# Nanobody edits against a Thermoprotei NifU family protein

The target was a NifU family protein from Thermoprotei.

Target sequence: MKNLRILAEEVAKIYNEKRAPEANLEIINVDETSSSVIVRITGSFCRTCGVDDWIVDYLYELKEKGIDAKLEDYYIDYEKEEAIAKFVVLGTKEND

Starting nanobody: EVQLVESGGGLVQAGGSLRLSCVASGIDVEDSLLAWYRQPPGNERDWVATIYGRLLLYADSVKGRFTVSRDNAKNTLYLQMNSLEPEDTATYYCWDVDNDIWGQGTLVTVSS

In silico complex, binder last:
Amino acid sequence: MKNLRILAEEVAKIYNEKRAPEANLEIINVDETSSSVIVRITGSFCRTCGVDDWIVDYLYELKEKGIDAKLEDYYIDYEKEEAIAKFVVLGTKEND
Amino acid sequence: EVQLVESGGGLVQAGGSLRLSCVASGIDVEDSLLAWYRQPPGNERDWVATIYGRLLLYADSVKGRFTVSRDNAKNTLYLQMNSLEPEDTATYYCWDVDNDIWGQGTLVTVSS
Repeated sequence: MKNLRILAEEVAKIYNEKRAPEANLEIINVDETSSSVIVRITGSFCRTCGVDDWIVDYLYELKEKGIDAKLEDYYIDYEKEEAIAKFVVLGTKEND
Repeated sequence: EVQLVESGGGLVQAGGSLRLSCVASGIDVEDSLLAWYRQPPGNERDWVATIYGRLLLYADSVKGRFTVSRDNAKNTLYLQMNSLEPEDTATYYCWDVDNDIWGQGTLVTVSS
């Protein structure tokens, strides 16, 4: 998918503006061919109830920017206070 | 010092299989965020797979054909490649994401 890395990084910045330092998100990988984004989220959010909600919040921010996506899979390492998640973009067009 | 050394590449016929190894030192593969990438001739590096804890992630182009695993006792990451296609021809690298360390690569050539 064209310019996915740019969009994913913009949304990561928005995510972090609203949620750091409790959750800080960085882009690990963007695969334009499969339209996937792998992120790492670090912080004290791993000690809260509803840890999954912090991960799904990236999906929410993507949708706010007109990017339809789904959360495909994730893993939480509670000792390291981090999560790894893969999102798959289903579409990016809001208008025409 | 973190070092990654890939091996197991070679020439194989389409439909064949190979297993690549990435021997690590300076880190524990069990506790590390690791990835396989490949660089086809004349192209940029493409993501192949990522492993962290029990999480296994694959690019769509290799899903169902490639399997990542590790042997913690040997501190080695593996990439089992089955049903190889000419499009899989590339130099394969393992990558330690946190330390930003790459191996030297191992060449896989798939002939039709």

All structures and binding effects described here were computed, not measured.

## CDR2 and the loops around it

The first trial was Leu55Arg (numbering runs sequentially along each chain). The binder's Leu55, in CDR2, lay against target Asp73, Tyr74, Tyr75 and Ile84. Set against the working design, still the starting sequence, the variant's predicted binding was far inferior. It could not be placed reliably, but this largely hydrophobic patch probably suited a compact leucine better than a long, charged arginine.

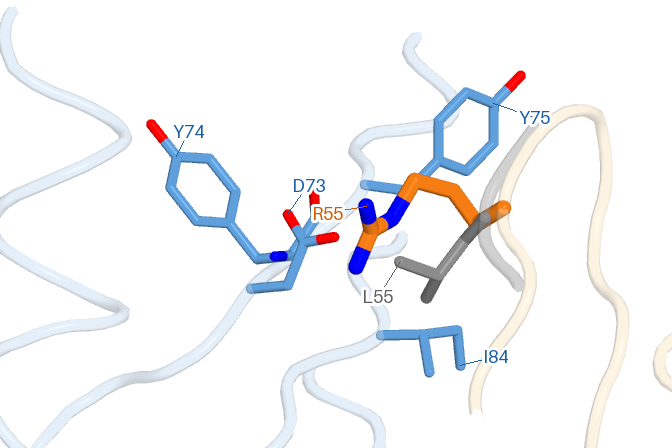
Leu55Arg, laid onto the earlier design's pose by target Asp73, Tyr74, Tyr75 and Ile84, with the old side chain gray, the new one orange and target residues blue. Dashes in these pictures mark polar contacts in a single prediction; only those that persist from model to model count as bonds in the text.

Asp98Asn changed a CDR3 aspartate that formed a salt bridge with target Arg40. Modelled with the target, the variant was seemingly a much weaker binder, with no dependable pose. Asparagine is about the same size but neutral, so the missing charge was the likely cause.

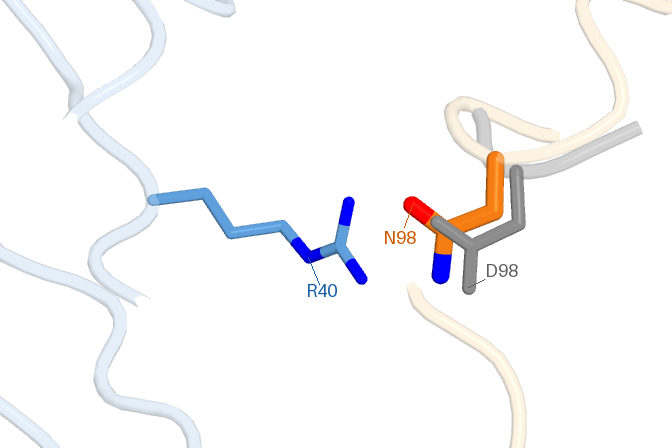
Asp98Asn beside target Arg40.

Next came Tyr52Asp. This CDR2 tyrosine touched target Tyr75 and Ile84 and hydrogen-bonded to Asp77 and Glu82. With aspartate in place, the binder was predicted to underperform the working design badly. Its position was uncertain, but the edit presumably removed ring packing while putting a negative charge near acidic target residues.

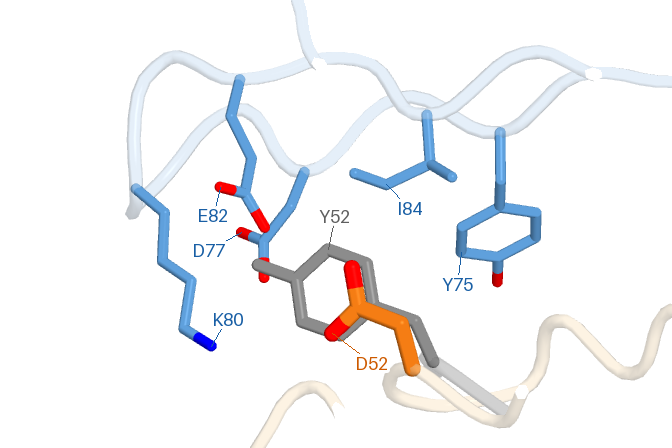
Tyr52Asp with target Tyr75, Asp77, Lys80, Glu82 and Ile84.

Asp31Glu lengthened a CDR1 residue whose backbone hydrogen-bonded to target Lys80. The prediction: a worse binder, without a trustworthy pose. Glutamate keeps both the charge and the backbone groups, so the known contact did not explain the drop.

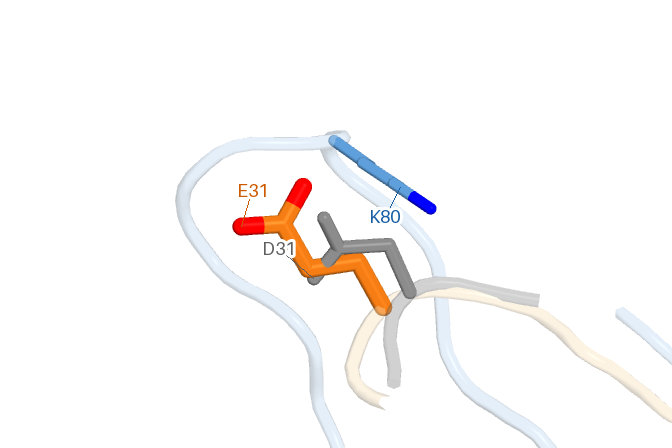
Asp31Glu near target Lys80.

Leu33Trp enlarged a CDR1 side chain that only grazed target Ile28, Arg40 and Ile84. All told, the variant was predicted to bind far more weakly. No clear complex emerged; light contact apparently did not mean there was room for an indole ring.

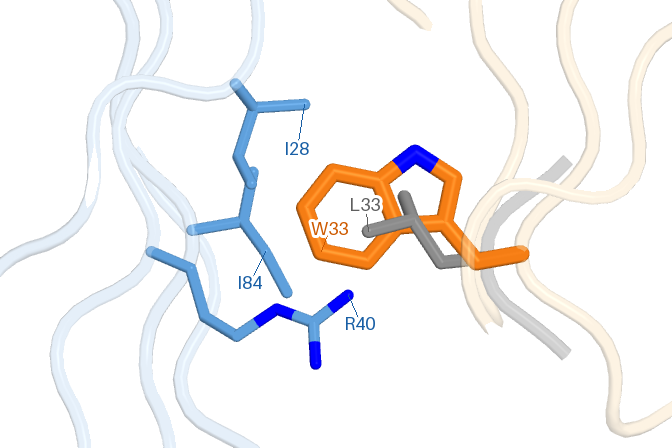
Leu33Trp among target Ile28, Arg40 and Ile84.

Tyr52Met returned to the tyrosine spanning target Tyr75, Asp77, Glu82 and Ile84. Here was the deal with this variant: it was expected to bind much worse, and its pose was unresolved. Since a neutral, hydrophobic replacement also fared poorly, the site probably needed tyrosine's ring, its hydroxyl or both.

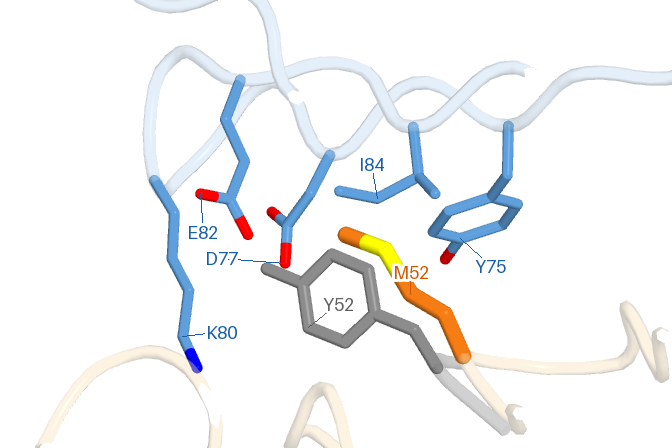
Tyr52Met with target Tyr75, Asp77, Lys80, Glu82 and Ile84.

Leu55Phe put a ring where leucine met target Asp73 through Tyr75 and Ile84. Compared with the working design, its computed binding was far inferior, with no settled placement. Taken with the arginine result, this suggested a spot where size and shape mattered, and hydrophobicity alone was not enough.

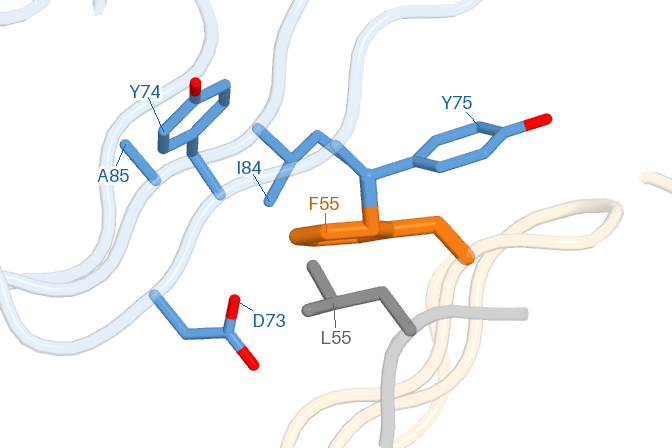
Leu55Phe by target Asp73, Tyr74, Tyr75, Ile84 and Ala85.

Trp95Ile shrank a CDR3 residue that just brushed target Ile28. In the model, the variant was seemingly a weaker binder and lacked a reliable pose. So faint a contact hardly accounted for that, though the tryptophan may have supported the binder's own loops.

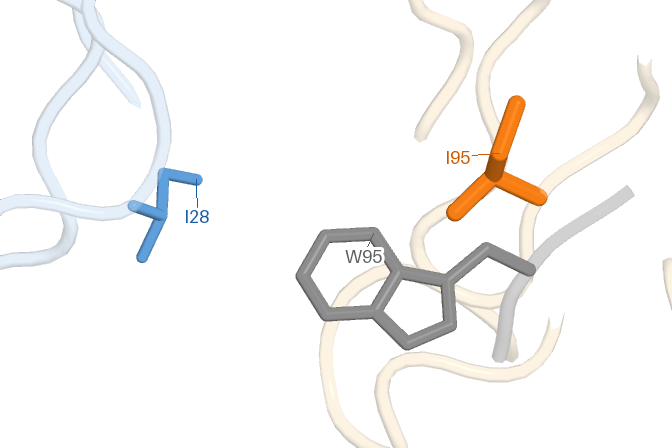
Trp95Ile near target Ile28.

Gly53Val + Arg54Lys + Leu55Ile rewrote the tip of CDR2. Gly53 had skimmed target Tyr75, Arg54 had rested on it, and Leu55 had covered the neighboring patch out to Ile84. With these edits in place, the binder was predicted to fall far short of the working design. It could not be positioned with confidence. Valine and isoleucine branch close to the backbone and may have strained the turn, but no single edit could be blamed.

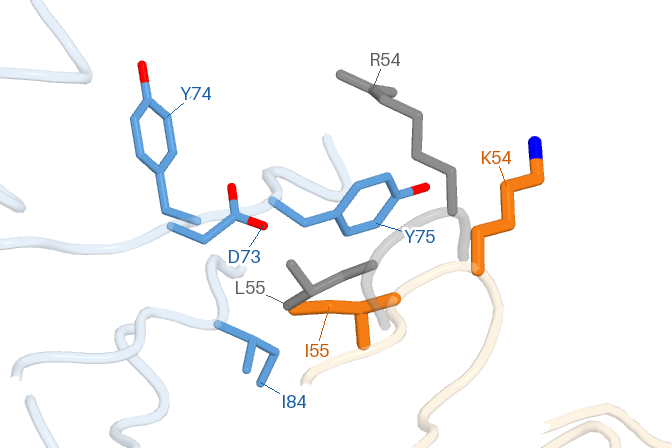
Leu55Ile and Arg54Lys with target Asp73, Tyr74, Tyr75 and Ile84.

## CDR3 near the target's Arg40

Val97Gly removed a binder side chain that leaned on target Ile28. The prediction: a better binder, which became the working design.

The Gly97 backbone now hydrogen-bonded to target Arg40. Elsewhere, binder Leu33 settled against target Ile84, and binder Arg54 hydrogen-bonded to the target's Tyr74 backbone. Against that, binder Trp47 lost contact with the target's Asp31, and binder Asp98 came near the like-charged target Glu82. Glycine's small size and flexibility probably let the loop approach Arg40 and the whole binder seat a little differently.

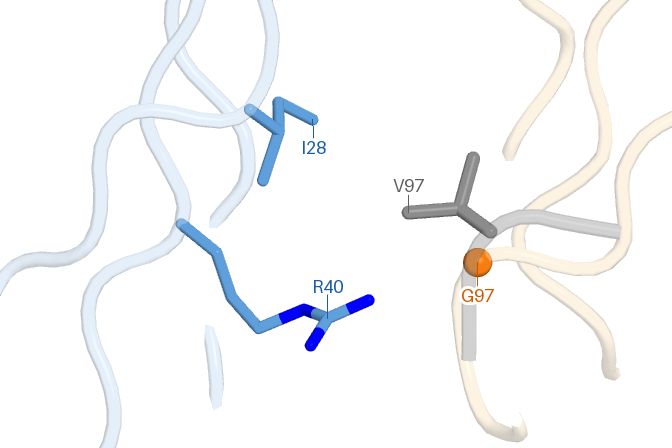
Val97Gly with target Ile28 and Arg40.

## The strands facing CDR1 and CDR2

Gly53Phe + Leu57Phe + Tyr58Met came next, all in CDR2. Gly53 had barely reached target Tyr75, Leu57 had sat against Ile38 and Lys86, and the Tyr58 backbone had hydrogen-bonded to Lys86. All told, the variant was predicted to bind far more strongly, and these edits were carried forward alongside Gly97.

Phe53 lay against target Tyr75 and Asp77, while Phe57 kept the leucine's contacts and extended to Asp73. Met58 only grazed Lys86. In the framework, Trp47 regained the target's Asp31, and Asp60 gained a backbone hydrogen bond to target Ser34. The rings plausibly covered more of the exposed strands, though this trial alone could not apportion the credit.

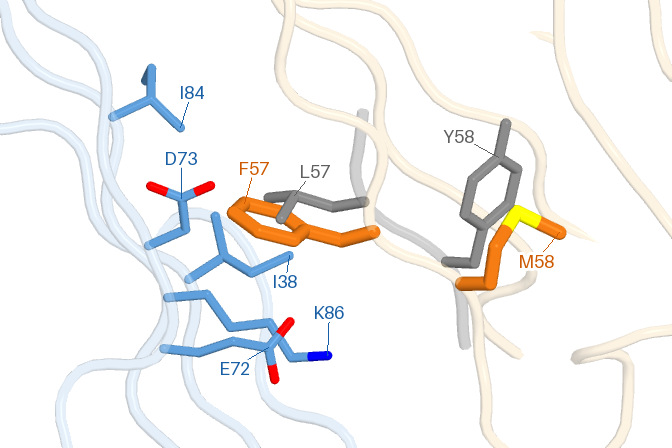
Leu57Phe and Tyr58Met with target Ile38, Glu72, Asp73, Ile84 and Lys86.

Leu33Met changed the CDR1 leucine that now nestled against target Ile28 and Ile84. The deal with this variant was that it was expected to bind much worse. Methionine touched the same isoleucines, although binder Asp60 lost its hydrogen bond to target Ser34. The contacts explained little of so large a drop; leucine's branched shape may simply have fitted better.

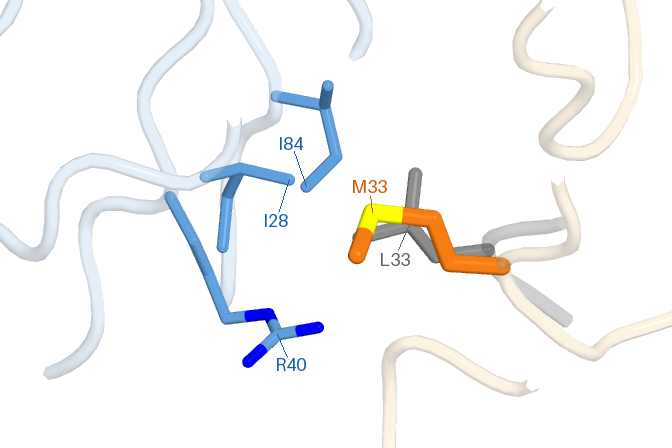
Leu33Met among target Ile28, Arg40 and Ile84.

Leu33Ile + Thr50Ser + Phe53Tyr altered that same leucine, a CDR2 threonine lightly touching target Ile38, and the ring on target Tyr75 and Asp77. Set against the working design, the variant's modelled binding was far inferior.

Ser50 hydrogen-bonded to target Asn29, Tyr53 added a hydrogen bond to Asp77, and the binder's Asp31 formed a salt bridge with Lys80. However, Ile33 no longer reached target Ile28, and the Asp60 bond to target Ser34 disappeared. Surface polar contacts compete with water and may not have repaid the lost packing, though the edits could not be separated.

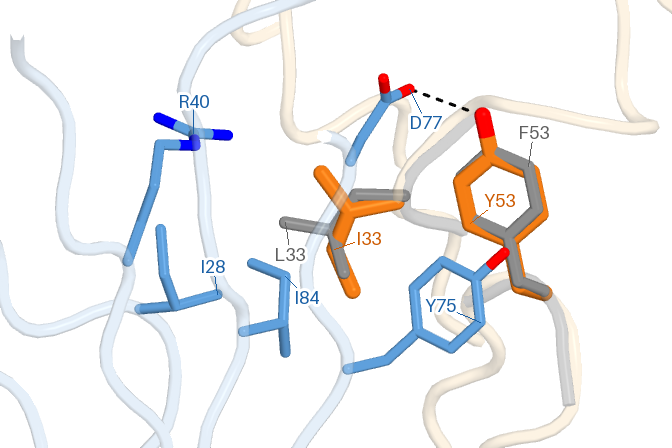
Leu33Ile and Phe53Tyr with target Ile28, Arg40, Tyr75, Asp77 and Ile84.

Phe57Glu replaced the binder ring lying across target Ile38, Asp73 and Lys86. Modelled in complex, it was seemingly a far weaker binder, with no credible pose. Glutamate might have paired with Lys86, but it offered Ile38 little hydrophobic surface and probably clashed in charge with Asp73.

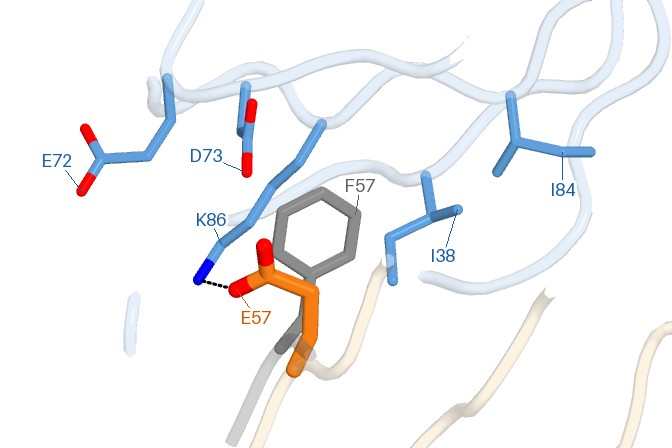
Phe57Glu with target Ile38, Glu72, Asp73, Ile84 and Lys86.

Phe57Leu swapped that same ring for the starting residue. With leucine back, the binder was predicted to underperform the working design by a wide margin. Leu57 still touched target Ile38 and Lys86 but fell short of Asp73. Binder Asp60 also left target Ser34, and Trp95 left target Ile28. This reversal isolated Phe57 as important in this background, probably because its broad ring helped seat the wider interface.

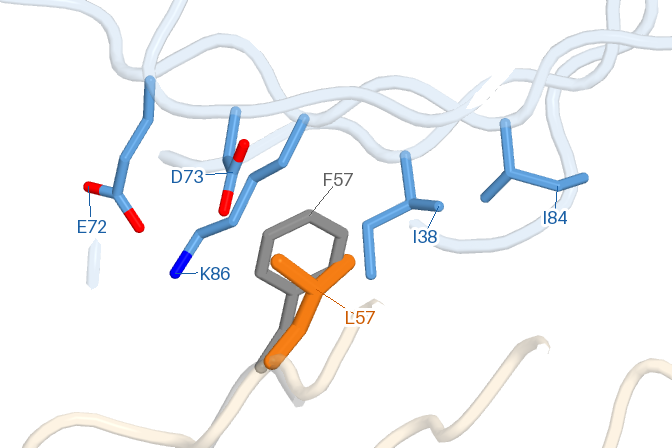
Phe57Leu with target Ile38, Glu72, Asp73, Ile84 and Lys86.

## CDR2 and CDR3 together

Tyr52Leu + Phe57Lys + Gly97Ser changed the tyrosine on target Tyr75, Glu82 and Ile84, the ring over Ile38, Asp73 and Lys86, and the glycine bonded to Arg40. The prediction: a far worse binder, whose placement was unclear. Losing either ring could have hurt, judging by earlier trials, and lysine may have repelled target Lys86, but the individual effects were unknown.

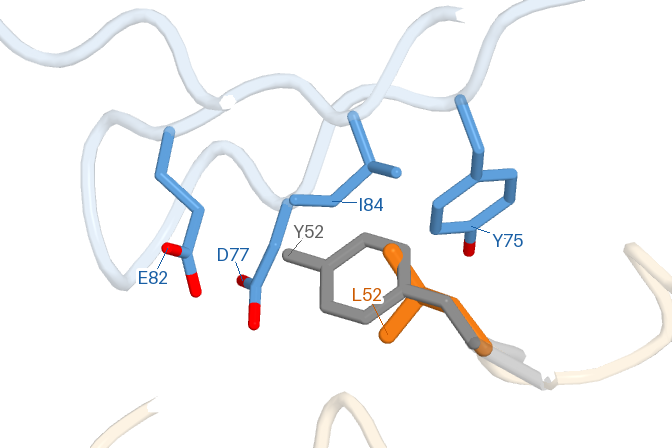
Tyr52Leu, laid onto the earlier design's pose, with target Tyr75, Asp77, Glu82 and Ile84.

Phe53Arg + Phe57Leu + Gly97His replaced the ring on target Tyr75 and Asp77, the ring over Ile38, Asp73 and Lys86, and the glycine at Arg40. All told, the variant was predicted to bind far more weakly.

Arg53 made a salt bridge with target Asp77 but sat near the like-charged Lys80. Leu57 again missed Asp73, and His97 touched Ile28 instead of bonding to Arg40. Binder Tyr52 and Met58 gained hydrogen bonds, while Arg54 lost its salt bridge to target Asp73 and its bond to the Tyr74 backbone. Phe57Leu had been very costly alone, so the other edits could not be judged individually.

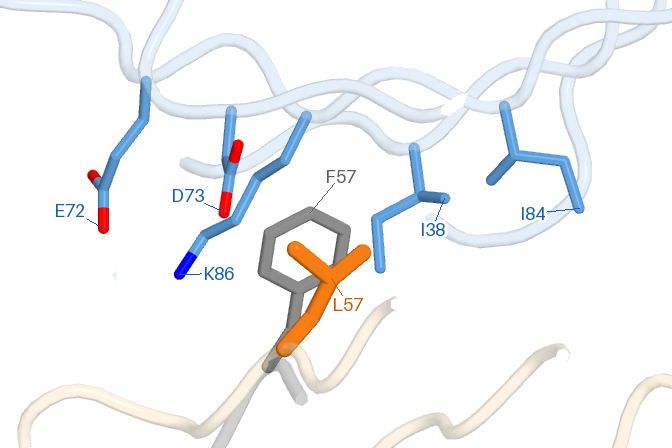
Phe57Leu with target Ile38, Glu72, Asp73, Ile84 and Lys86.

## The whole interface

The best design overall carried Gly53Phe + Leu57Phe + Tyr58Met + Val97Gly. It had a confidently modelled interface and was predicted to bind far better than the start.

Final nanobody: EVQLVESGGGLVQAGGSLRLSCVASGIDVEDSLLAWYRQPPGNERDWVATIYFRLLFMADSVKGRFTVSRDNAKNTLYLQMNSLEPEDTATYYCWDGDNDIWGQGTLVTVSS

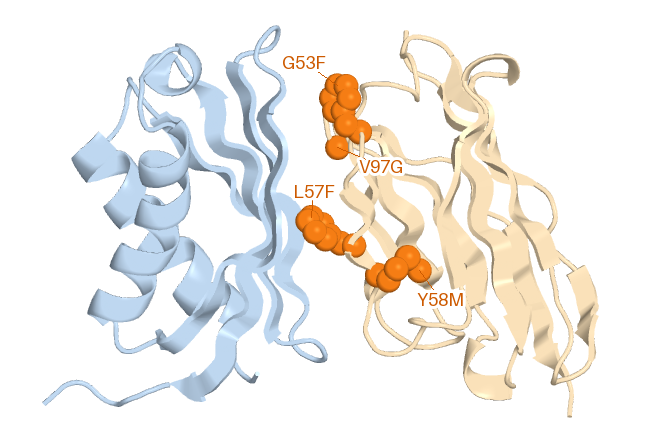
The final complex, with the target pale blue, the binder pale orange and side chains that differ from the start as orange spheres.

The predictions favored a CDR2 that covered the target's strands with closely fitting side chains: Tyr52 against Tyr75, Glu82 and Ile84, Leu55 against Asp73 through Tyr75, and Phe57 across Ile38, Asp73 and Lys86. Phe53 and Met58 belonged to the best combination but were never tested alone. At target Arg40, the models preferred a flexible Gly97 beside a negatively charged Asp98. They also favored keeping the binder's Leu33 against the target's isoleucines, along with its Asp31 and Trp95.

The changes they disfavored were giving up the rings at binder positions 52 and 57, putting larger side chains at 33 or 55, neutralizing 98, and placing acidic residues near the target's own acids. Extra hydrogen bonds and salt bridges did not rescue predicted binding in variants that had also lost packing.